Mutating an antibody Fv against a PDZ domain of NHE-RF3

The target is a PDZ domain of the human Na(+)/H(+) exchange regulatory cofactor NHE-RF3.

Target sequence: ECKLSKQEGQNYGFFLRIEKDTEGHLVRVVEKCSPAEKAGLQDGDRVLRINGVFVDKEEHMQVVDLVRKSGNSVTLLVLDGD

Starting Fv, with the heavy chain (HC) and light chain (LC) each numbered sequentially: VH: QVQLVQSGAEVKKPGASVKVSCKAFGYDFLFSFIHWVRQAPGQGLEWVGWISIASGATNYAQKFQGRVTMTRDTSISTAYMELSRLRSDDTAVYYCARQGELDFAMDIWGQGTMVTVSS VL: DIQMTQSPSSVSASVGDRVTIACRASEDIVINLNWYQQRPGKAPQLLIYAASILHSGVPSRFSGSGSGTDFTLTINSLQPEDFATYYCQQGDGYPWTFGGGTKLEIK

A model of the two together, with the target as the first chain:
Amino acid sequence: ECKLSKQEGQNYGFFLRIEKDTEGHLVRVVEKCSPAEKAGLQDGDRVLRINGVFVDKEEHMQVVDLVRKSGNSVTLLVLDGD
Amino acid sequence: QVQLVQSGAEVKKPGASVKVSCKAFGYDFLFSFIHWVRQAPGQGLEWVGWISIASGATNYAQKFQGRVTMTRDTSISTAYMELSRLRSDDTAVYYCARQGELDFAMDIWGQGTMVTVSS
Amino acid sequence: DIQMTQSPSSVSASVGDRVTIACRASEDIVINLNWYQQRPGKAPQLLIYAASILHSGVPSRFSGSGSGTDFTLTINSLQPEDFATYYCQQGDGYPWTFGGGTKLEIK
């Protein structure tokens, strides 16, 4: 479980995408020293829940929307890509 | 008021180099990517590459490898693209663009910098 | 490199018309397709990302659809400010590549 917190105007420092031949919504590109890295998020993590809401099978639009409307903090439950 | 402001137009001779600046305003520059895209007169858009502002890591389109260098100065929220050994077909408007949070798209674009290469 | 093919290269339309622009990728890019609008003399502006998600502030008359290799941008009830050139762009693999553009002109 990764709890991300940032300042207004700051990015969390990670990106989400759907990739060919891989299920779910993947965390990509975790910037060094970012809020995402400090919270323990890693490249290749698969997002299962956002603020307790299960999102693994949801449309990408809904997943992105849930992160954005969480404001400057969000809690992610992820499955390690390893 | 999130914006990217680029340096002014440049006129260069073949064989010279050009360095275009891109200053960011209204957001935290550090945890973002800046892309560079060019557009020759009357033509479409061509991706040149990106730079990670936090790490300084770069990724260049193969056709520019060896001629382009992208850098940044976080203390003044500015990204740079330098293109060397200029040719007439490098004549284009060069845009910087920010990669959007959480996505793989360019959500904020600079106004463009015209670079003209002529003898 | 992933090639992006747009059609038509230009279209003439009237205010109020519905316009559809097609974009085809040379290989499966899932939903990693973006659309940009470029007005004459201006920088491109993001309209749609991830095939169908409207960028903040973009009017609802714009919509995007598609996945895999075939994608569509639709403009419902065309407005005077919509006369511009539209580009698709894939963000699936490097180098990022653009379609050739579609110029939308007033009839």

All structures and binding outcomes described here are computational predictions rather than measurements.

The first step, LC Y49W, is predicted to be tolerated, with no real gain or loss. This framework tyrosine hydrogen bonds to target R68, whereas tryptophan lacks the hydroxyl and rests against target V64 instead. The new hydrophobic contact may roughly repay the lost bond. The starting design remains the parent sequence, the best so far and the one each step is built on.

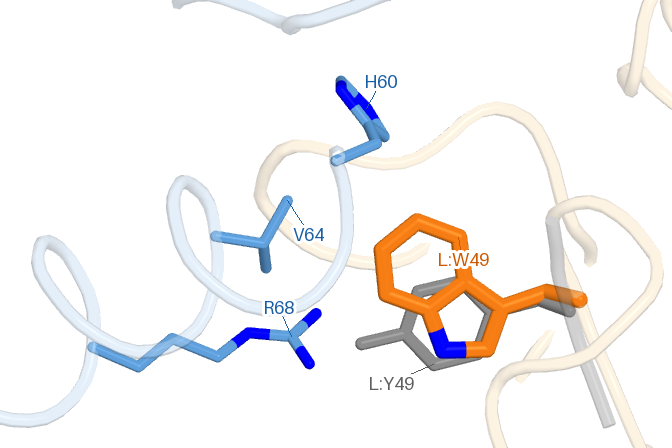
LC Y49W near target H60, V64 and R68, with the old side chain in gray, the new one in orange and target residues in blue. Dashes in these pictures mark polar contacts in a single prediction; the description keeps to bonds found in a majority of the models.

HC E101F is predicted to bind far worse. The glutamate, in CDR-H3, lies against target N11 and hydrogen bonds to the backbone of target Y12, while its own backbone bonds to target R68. The mutant cannot be placed reliably on the target, so its contacts are unknown, but a phenyl ring could not supply the bond to Y12. The glutamate stays.

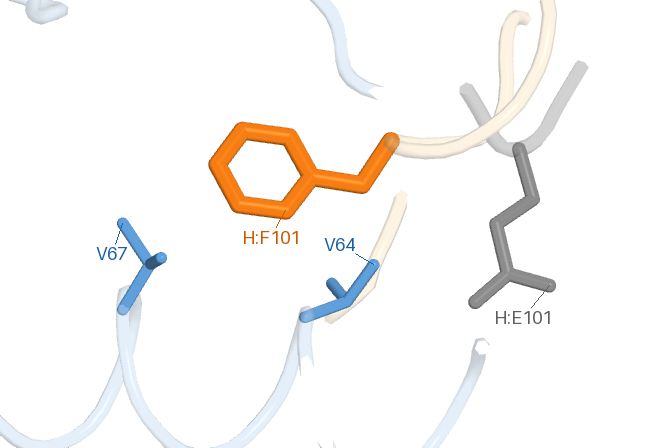
HC E101F with target V64 and V67, the old binder overlaid on the new pose.

LC N32Y/I53T is a better predicted binder and becomes the parent sequence. In CDR-L1, the tyrosine keeps the asparagine's hydrogen bond to the backbone of target I18 and adds packing against target R17 and I18. In CDR-L2, the smaller threonine only grazes target M61, which LC Y49 now contacts. Backbone hydrogen bonds from HC L102 to target L16 and from LC G91 to target R17 are lost. The ring's extra surface plausibly outweighs these losses, though neither mutation is tested alone.

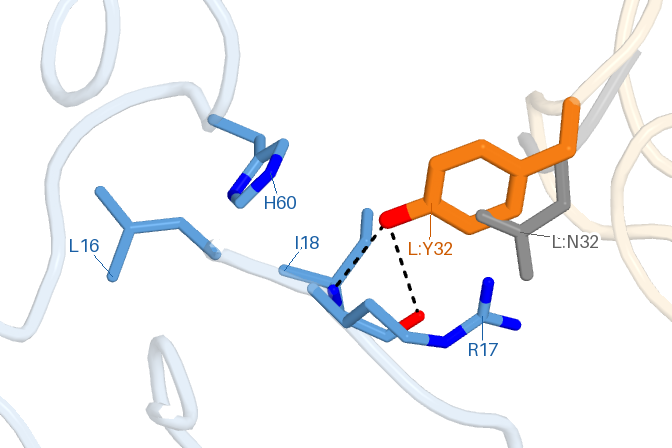
LC N32Y beside target L16, R17, I18 and H60.

Next comes HC S32F/D103M with LC V30L, a combination that is expected to help. In CDR-H1, phenylalanine packs against target N11, which serine hardly reached. In CDR-L1, leucine extends the valine's contact with target I18 to E19 and K20. In CDR-H3, methionine trades a salt bridge with target R68 for packing against it, and LC Y49 loses its bond to that arginine. Broader packing may explain the gain, but the credit cannot be divided. All three mutations are carried forward.

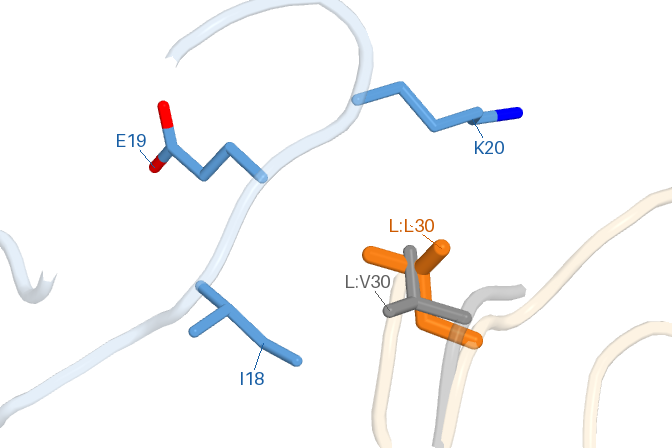
LC V30L beside target I18, E19 and K20.

HC F32N with LC L30E is a much poorer predicted binder and is set aside. The step replaces the ring on target N11 and the leucine along target I18, E19 and K20 with polar side chains, and no dependable pose results. Lost hydrophobic packing could be responsible, as could a negative charge placed near target E19.

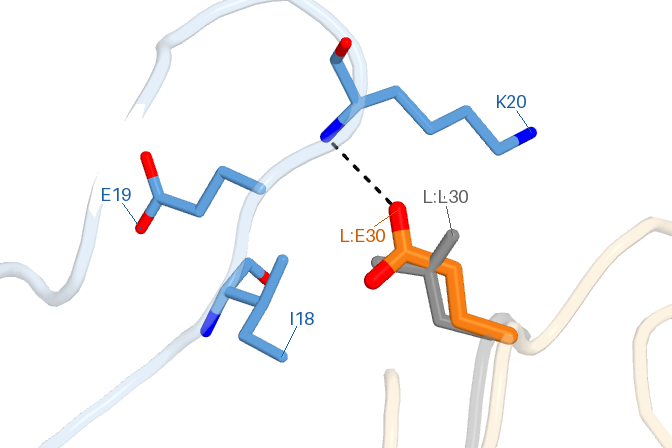
LC L30E with target I18, E19 and K20.

HC A54S, in CDR-H2, leaves predicted binding about the same. Alanine only brushes target E31 and K32, and the serine hydroxyl adds a hydrogen bond to E31. Such a bond may be worth little when both partners could bond to water instead. The parent sequence keeps its alanine.

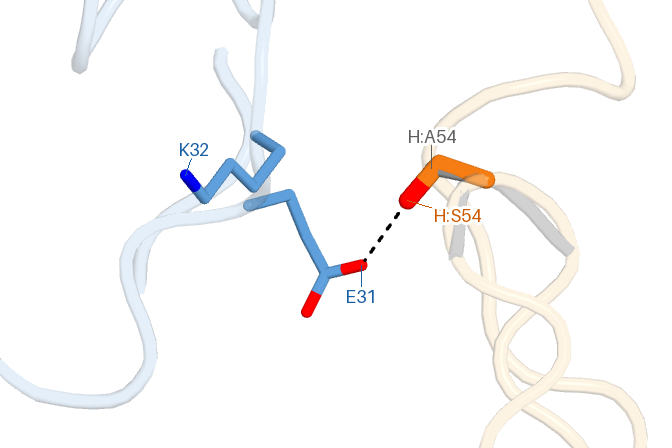
HC A54S near target E31 and K32.

The triple mutation HC D28S/M103E/F104P is predicted to be damaging and is not kept. In CDR-H1, serine preserves the backbone bond to target G9 and the packing on target Q10. The larger changes are in CDR-H3, where glutamate leaves target R68 for a hydrogen bond to H60 and contact with V64, and proline gives up the phenylalanine's hold on target F15 and R17. HC E101 also loses its bond to the target Y12 backbone, so a shift in the loop may be part of the cost.

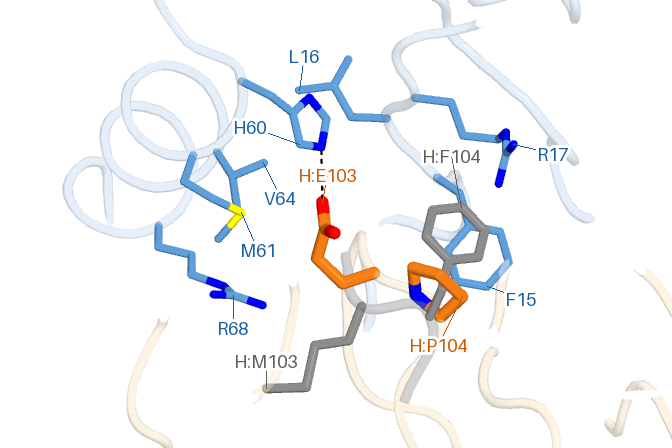
HC M103E/F104P among target F15, L16, R17, H60, M61, V64 and R68.

HC Q99L is predicted to be neutral. Glutamine and leucine both pack against target F15 from this CDR-H3 position, which suggests that a side chain of about this size is enough and the amide is dispensable. The parent sequence is unchanged.

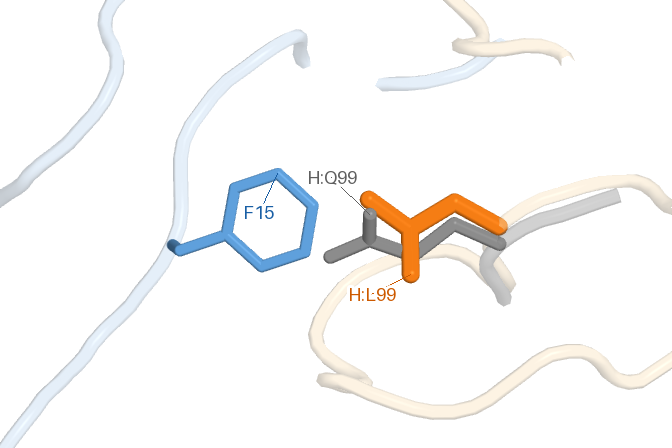
HC Q99L next to target F15.

On its own, HC F104P is predicted to be tolerated, though it brings no gain and is not adopted. The ring's contacts with target F15 and R17 disappear, and proline makes no lasting ones. HC F33 and HC L102 both pick up target F15, which may compensate. The earlier triple mutation therefore probably suffers from HC D28S, HC M103E or the combination, rather than from proline alone.

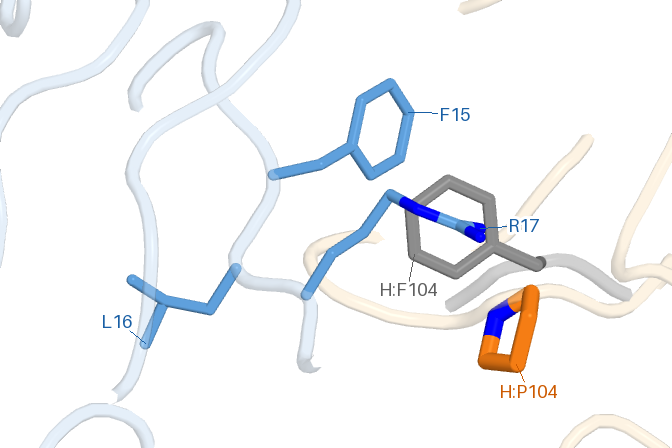
HC F104P with target F15, L16 and R17.

Pairing HC E101Y with LC Y32Q is expected to hurt badly. In the parent sequence, HC E101 forms a salt bridge with target K6 on top of its contacts with N11, Y12 and R68, and LC Y32 covers target R17 and I18. The mutant's pose is too uncertain to interpret, and the pair is dropped. Either change could contribute, but both aromatic replacements of HC E101 now accompany a steep fall, consistent with a need for the carboxylate.

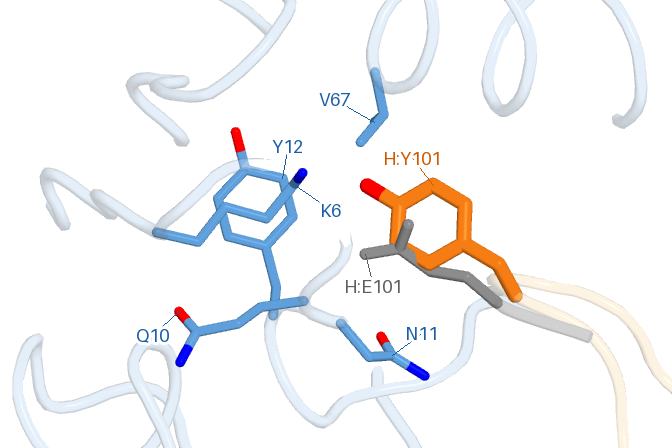
HC E101Y with target K6, Q10, N11, Y12 and V67.

LC D28W is a poorer predicted binder. The CDR-L1 aspartate sits against target K20, while the much larger tryptophan scarcely meets it. A small acidic residue probably suits the lysine's positive charge better, even without a modelled salt bridge. The aspartate is retained.

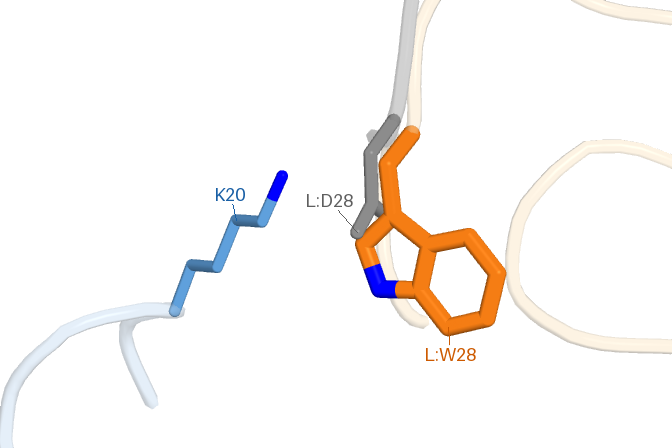
LC D28W beside target K20.

LC L30W/A50I is predicted to bind much worse. Leucine spans target I18, E19 and K20, but tryptophan keeps only K20. In CDR-L2, isoleucine adds target V64 to the alanine's contact with M61. The tryptophan may be too bulky for the leucine's place, or the isoleucine may crowd the target helix. Neither is carried forward.

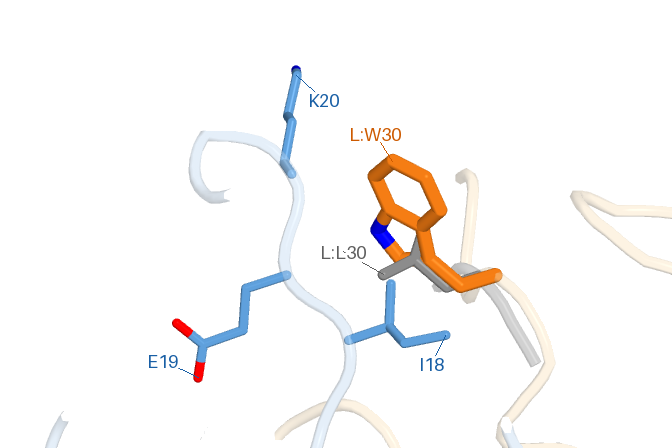
LC L30W near target I18, E19 and K20.

HC F32S with LC Y49L makes little difference to predicted binding, so the parent sequence stands. Returning to serine gives up most of the contact with target N11, while leucine packs on target M61 as the tyrosine did. Unless the two effects cancel, neither ring is essential, which hints that HC S32F was not the main source of the earlier gain.

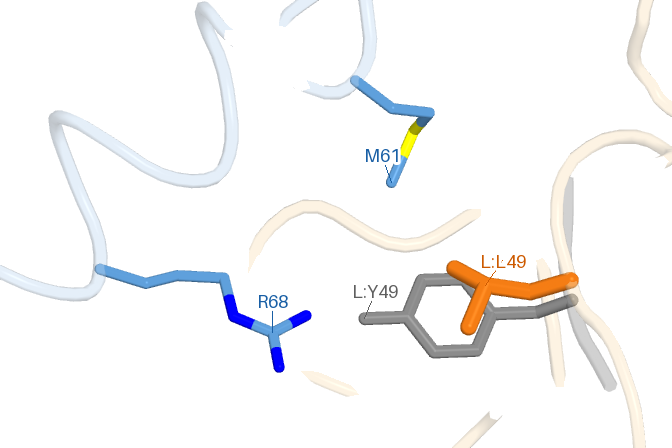
LC Y49L with target M61 and R68.

HC F104P with LC G93D is predicted to bind about as well as the parent sequence. Proline again lets go of target F15 and R17, and HC F33 and HC L102 again take up F15. In CDR-L3, neither glycine nor aspartate touches the target consistently, so the added charge seems to have no partner. The pair is left behind.

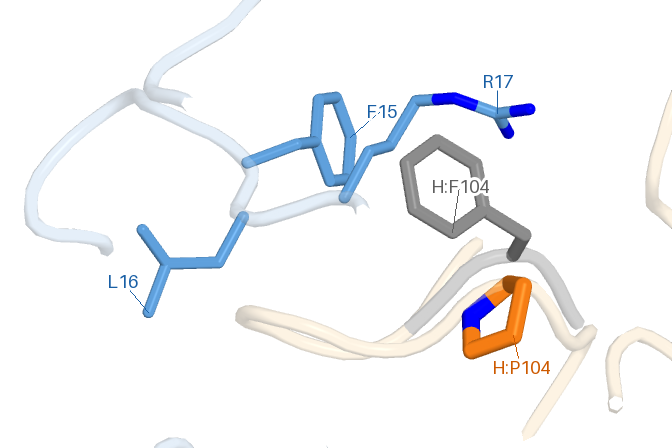
HC F104P alongside target F15, L16 and R17.

HC F33I is predicted to be slightly advantageous. The CDR-H1 phenylalanine lies against target V29 and E31, whereas isoleucine packs on target F15. A branched aliphatic side chain on that aromatic ring may be a better match than a phenyl group beside a glutamate, although the margin is small. This variant becomes the parent sequence.

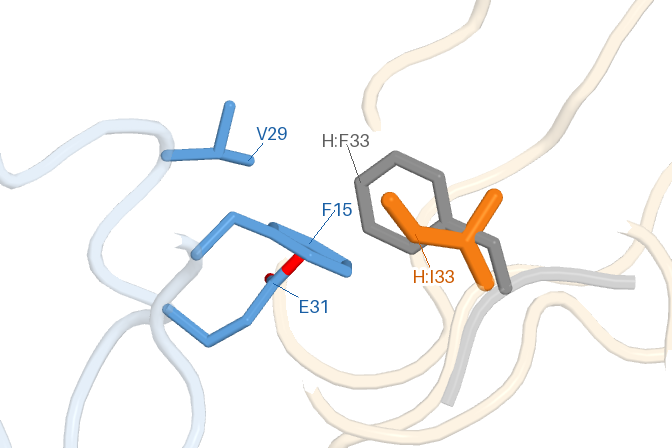
HC F33I with target F15, V29 and E31.

HC A54Y with LC L30W is predicted to be severely damaging and is discarded. Large rings replace an alanine at the edge of target E31 and K32 and a leucine on target I18 and E19. With no trustworthy pose, contacts cannot explain the result. Both variants containing LC L30W fare very poorly, which casts suspicion on it, but each carries another mutation.

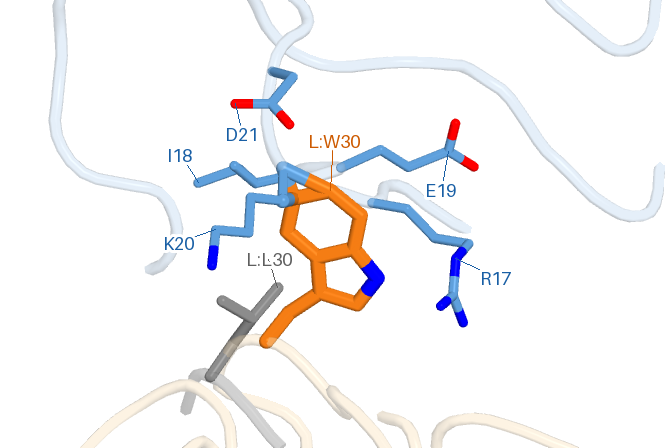
LC L30W with target R17, I18, E19, K20 and D21.

HC F104W with LC D28W/G91E is predicted to bind worse and is not kept. HC W104 retains target F15 and R17, and LC W28 retains target K20. In CDR-L3, glutamate gains a salt bridge and a backbone hydrogen bond to target R17, which glycine only skimmed. However, HC E101 loses its contacts with target N11 and Y12, and LC D28W is already unfavorable alone. Either cost might outweigh the new salt bridge.

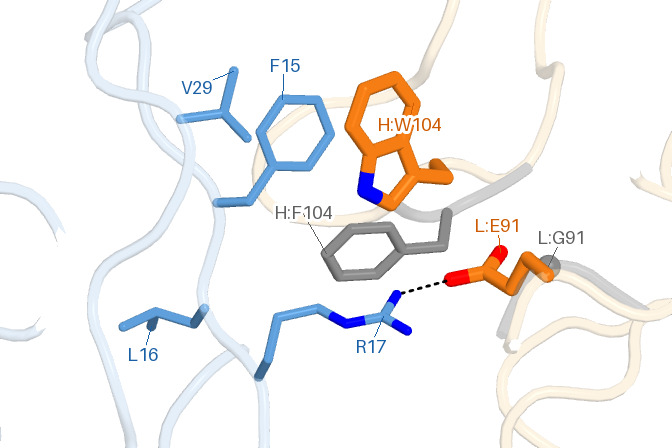
HC F104W and LC G91E near target F15, L16, R17 and V29.

The best design overall carries HC S32F/F33I/D103M and LC V30L/N32Y/I53T. It is predicted to bind far better than the starting design, and its interface is modelled with confidence.

Its sequence is: VH: QVQLVQSGAEVKKPGASVKVSCKAFGYDFLFFIIHWVRQAPGQGLEWVGWISIASGATNYAQKFQGRVTMTRDTSISTAYMELSRLRSDDTAVYYCARQGELMFAMDIWGQGTMVTVSS VL: DIQMTQSPSSVSASVGDRVTIACRASEDILIYLNWYQQRPGKAPQLLIYAASTLHSGVPSRFSGSGSGTDFTLTINSLQPEDFATYYCQQGDGYPWTFGGGTKLEIK

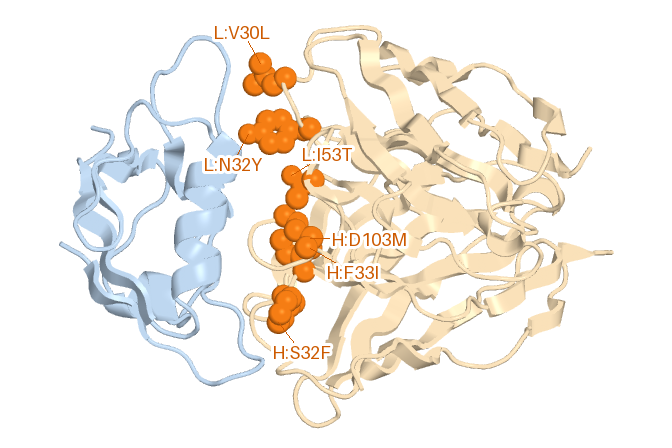
The whole final complex, with the target in pale blue, the binder in pale orange and side chains that differ from the start as orange spheres.

For this target, the predictions favor glutamate at HC 101, where it pairs with target K6 and bonds to the backbone of target Y12. Next to it, HC L102 supplies hydrophobic packing against target F14, V64, V67 and R68. Further contacts come from HC F31 on target Q10 and C33 through P35, HC S52 on target E31, and the salt bridge from LC D92 to target R17. These four binder residues are never mutated, so their importance is inferred from the structure alone.

Along target R17 through K20, the favored CDR-L1 has aspartate at LC 28, a medium-sized aliphatic residue such as leucine at LC 30, and a tyrosine at LC 32 that both packs and hydrogen bonds, though the last two preferences rest on combined mutations. Isoleucine at HC 33 has a slight edge for covering target F15. There is more freedom at HC 99, HC 104 and LC 49, and HC 54 accepts alanine or serine.

The predictions argue against aromatic residues at HC 101 and tryptophan at LC 28, and less directly against tryptophan or glutamate at LC 30. An added hydrogen bond or salt bridge does not by itself ensure better predicted binding. The favored designs add well-fitted packing while keeping the polar contacts of HC E101 intact.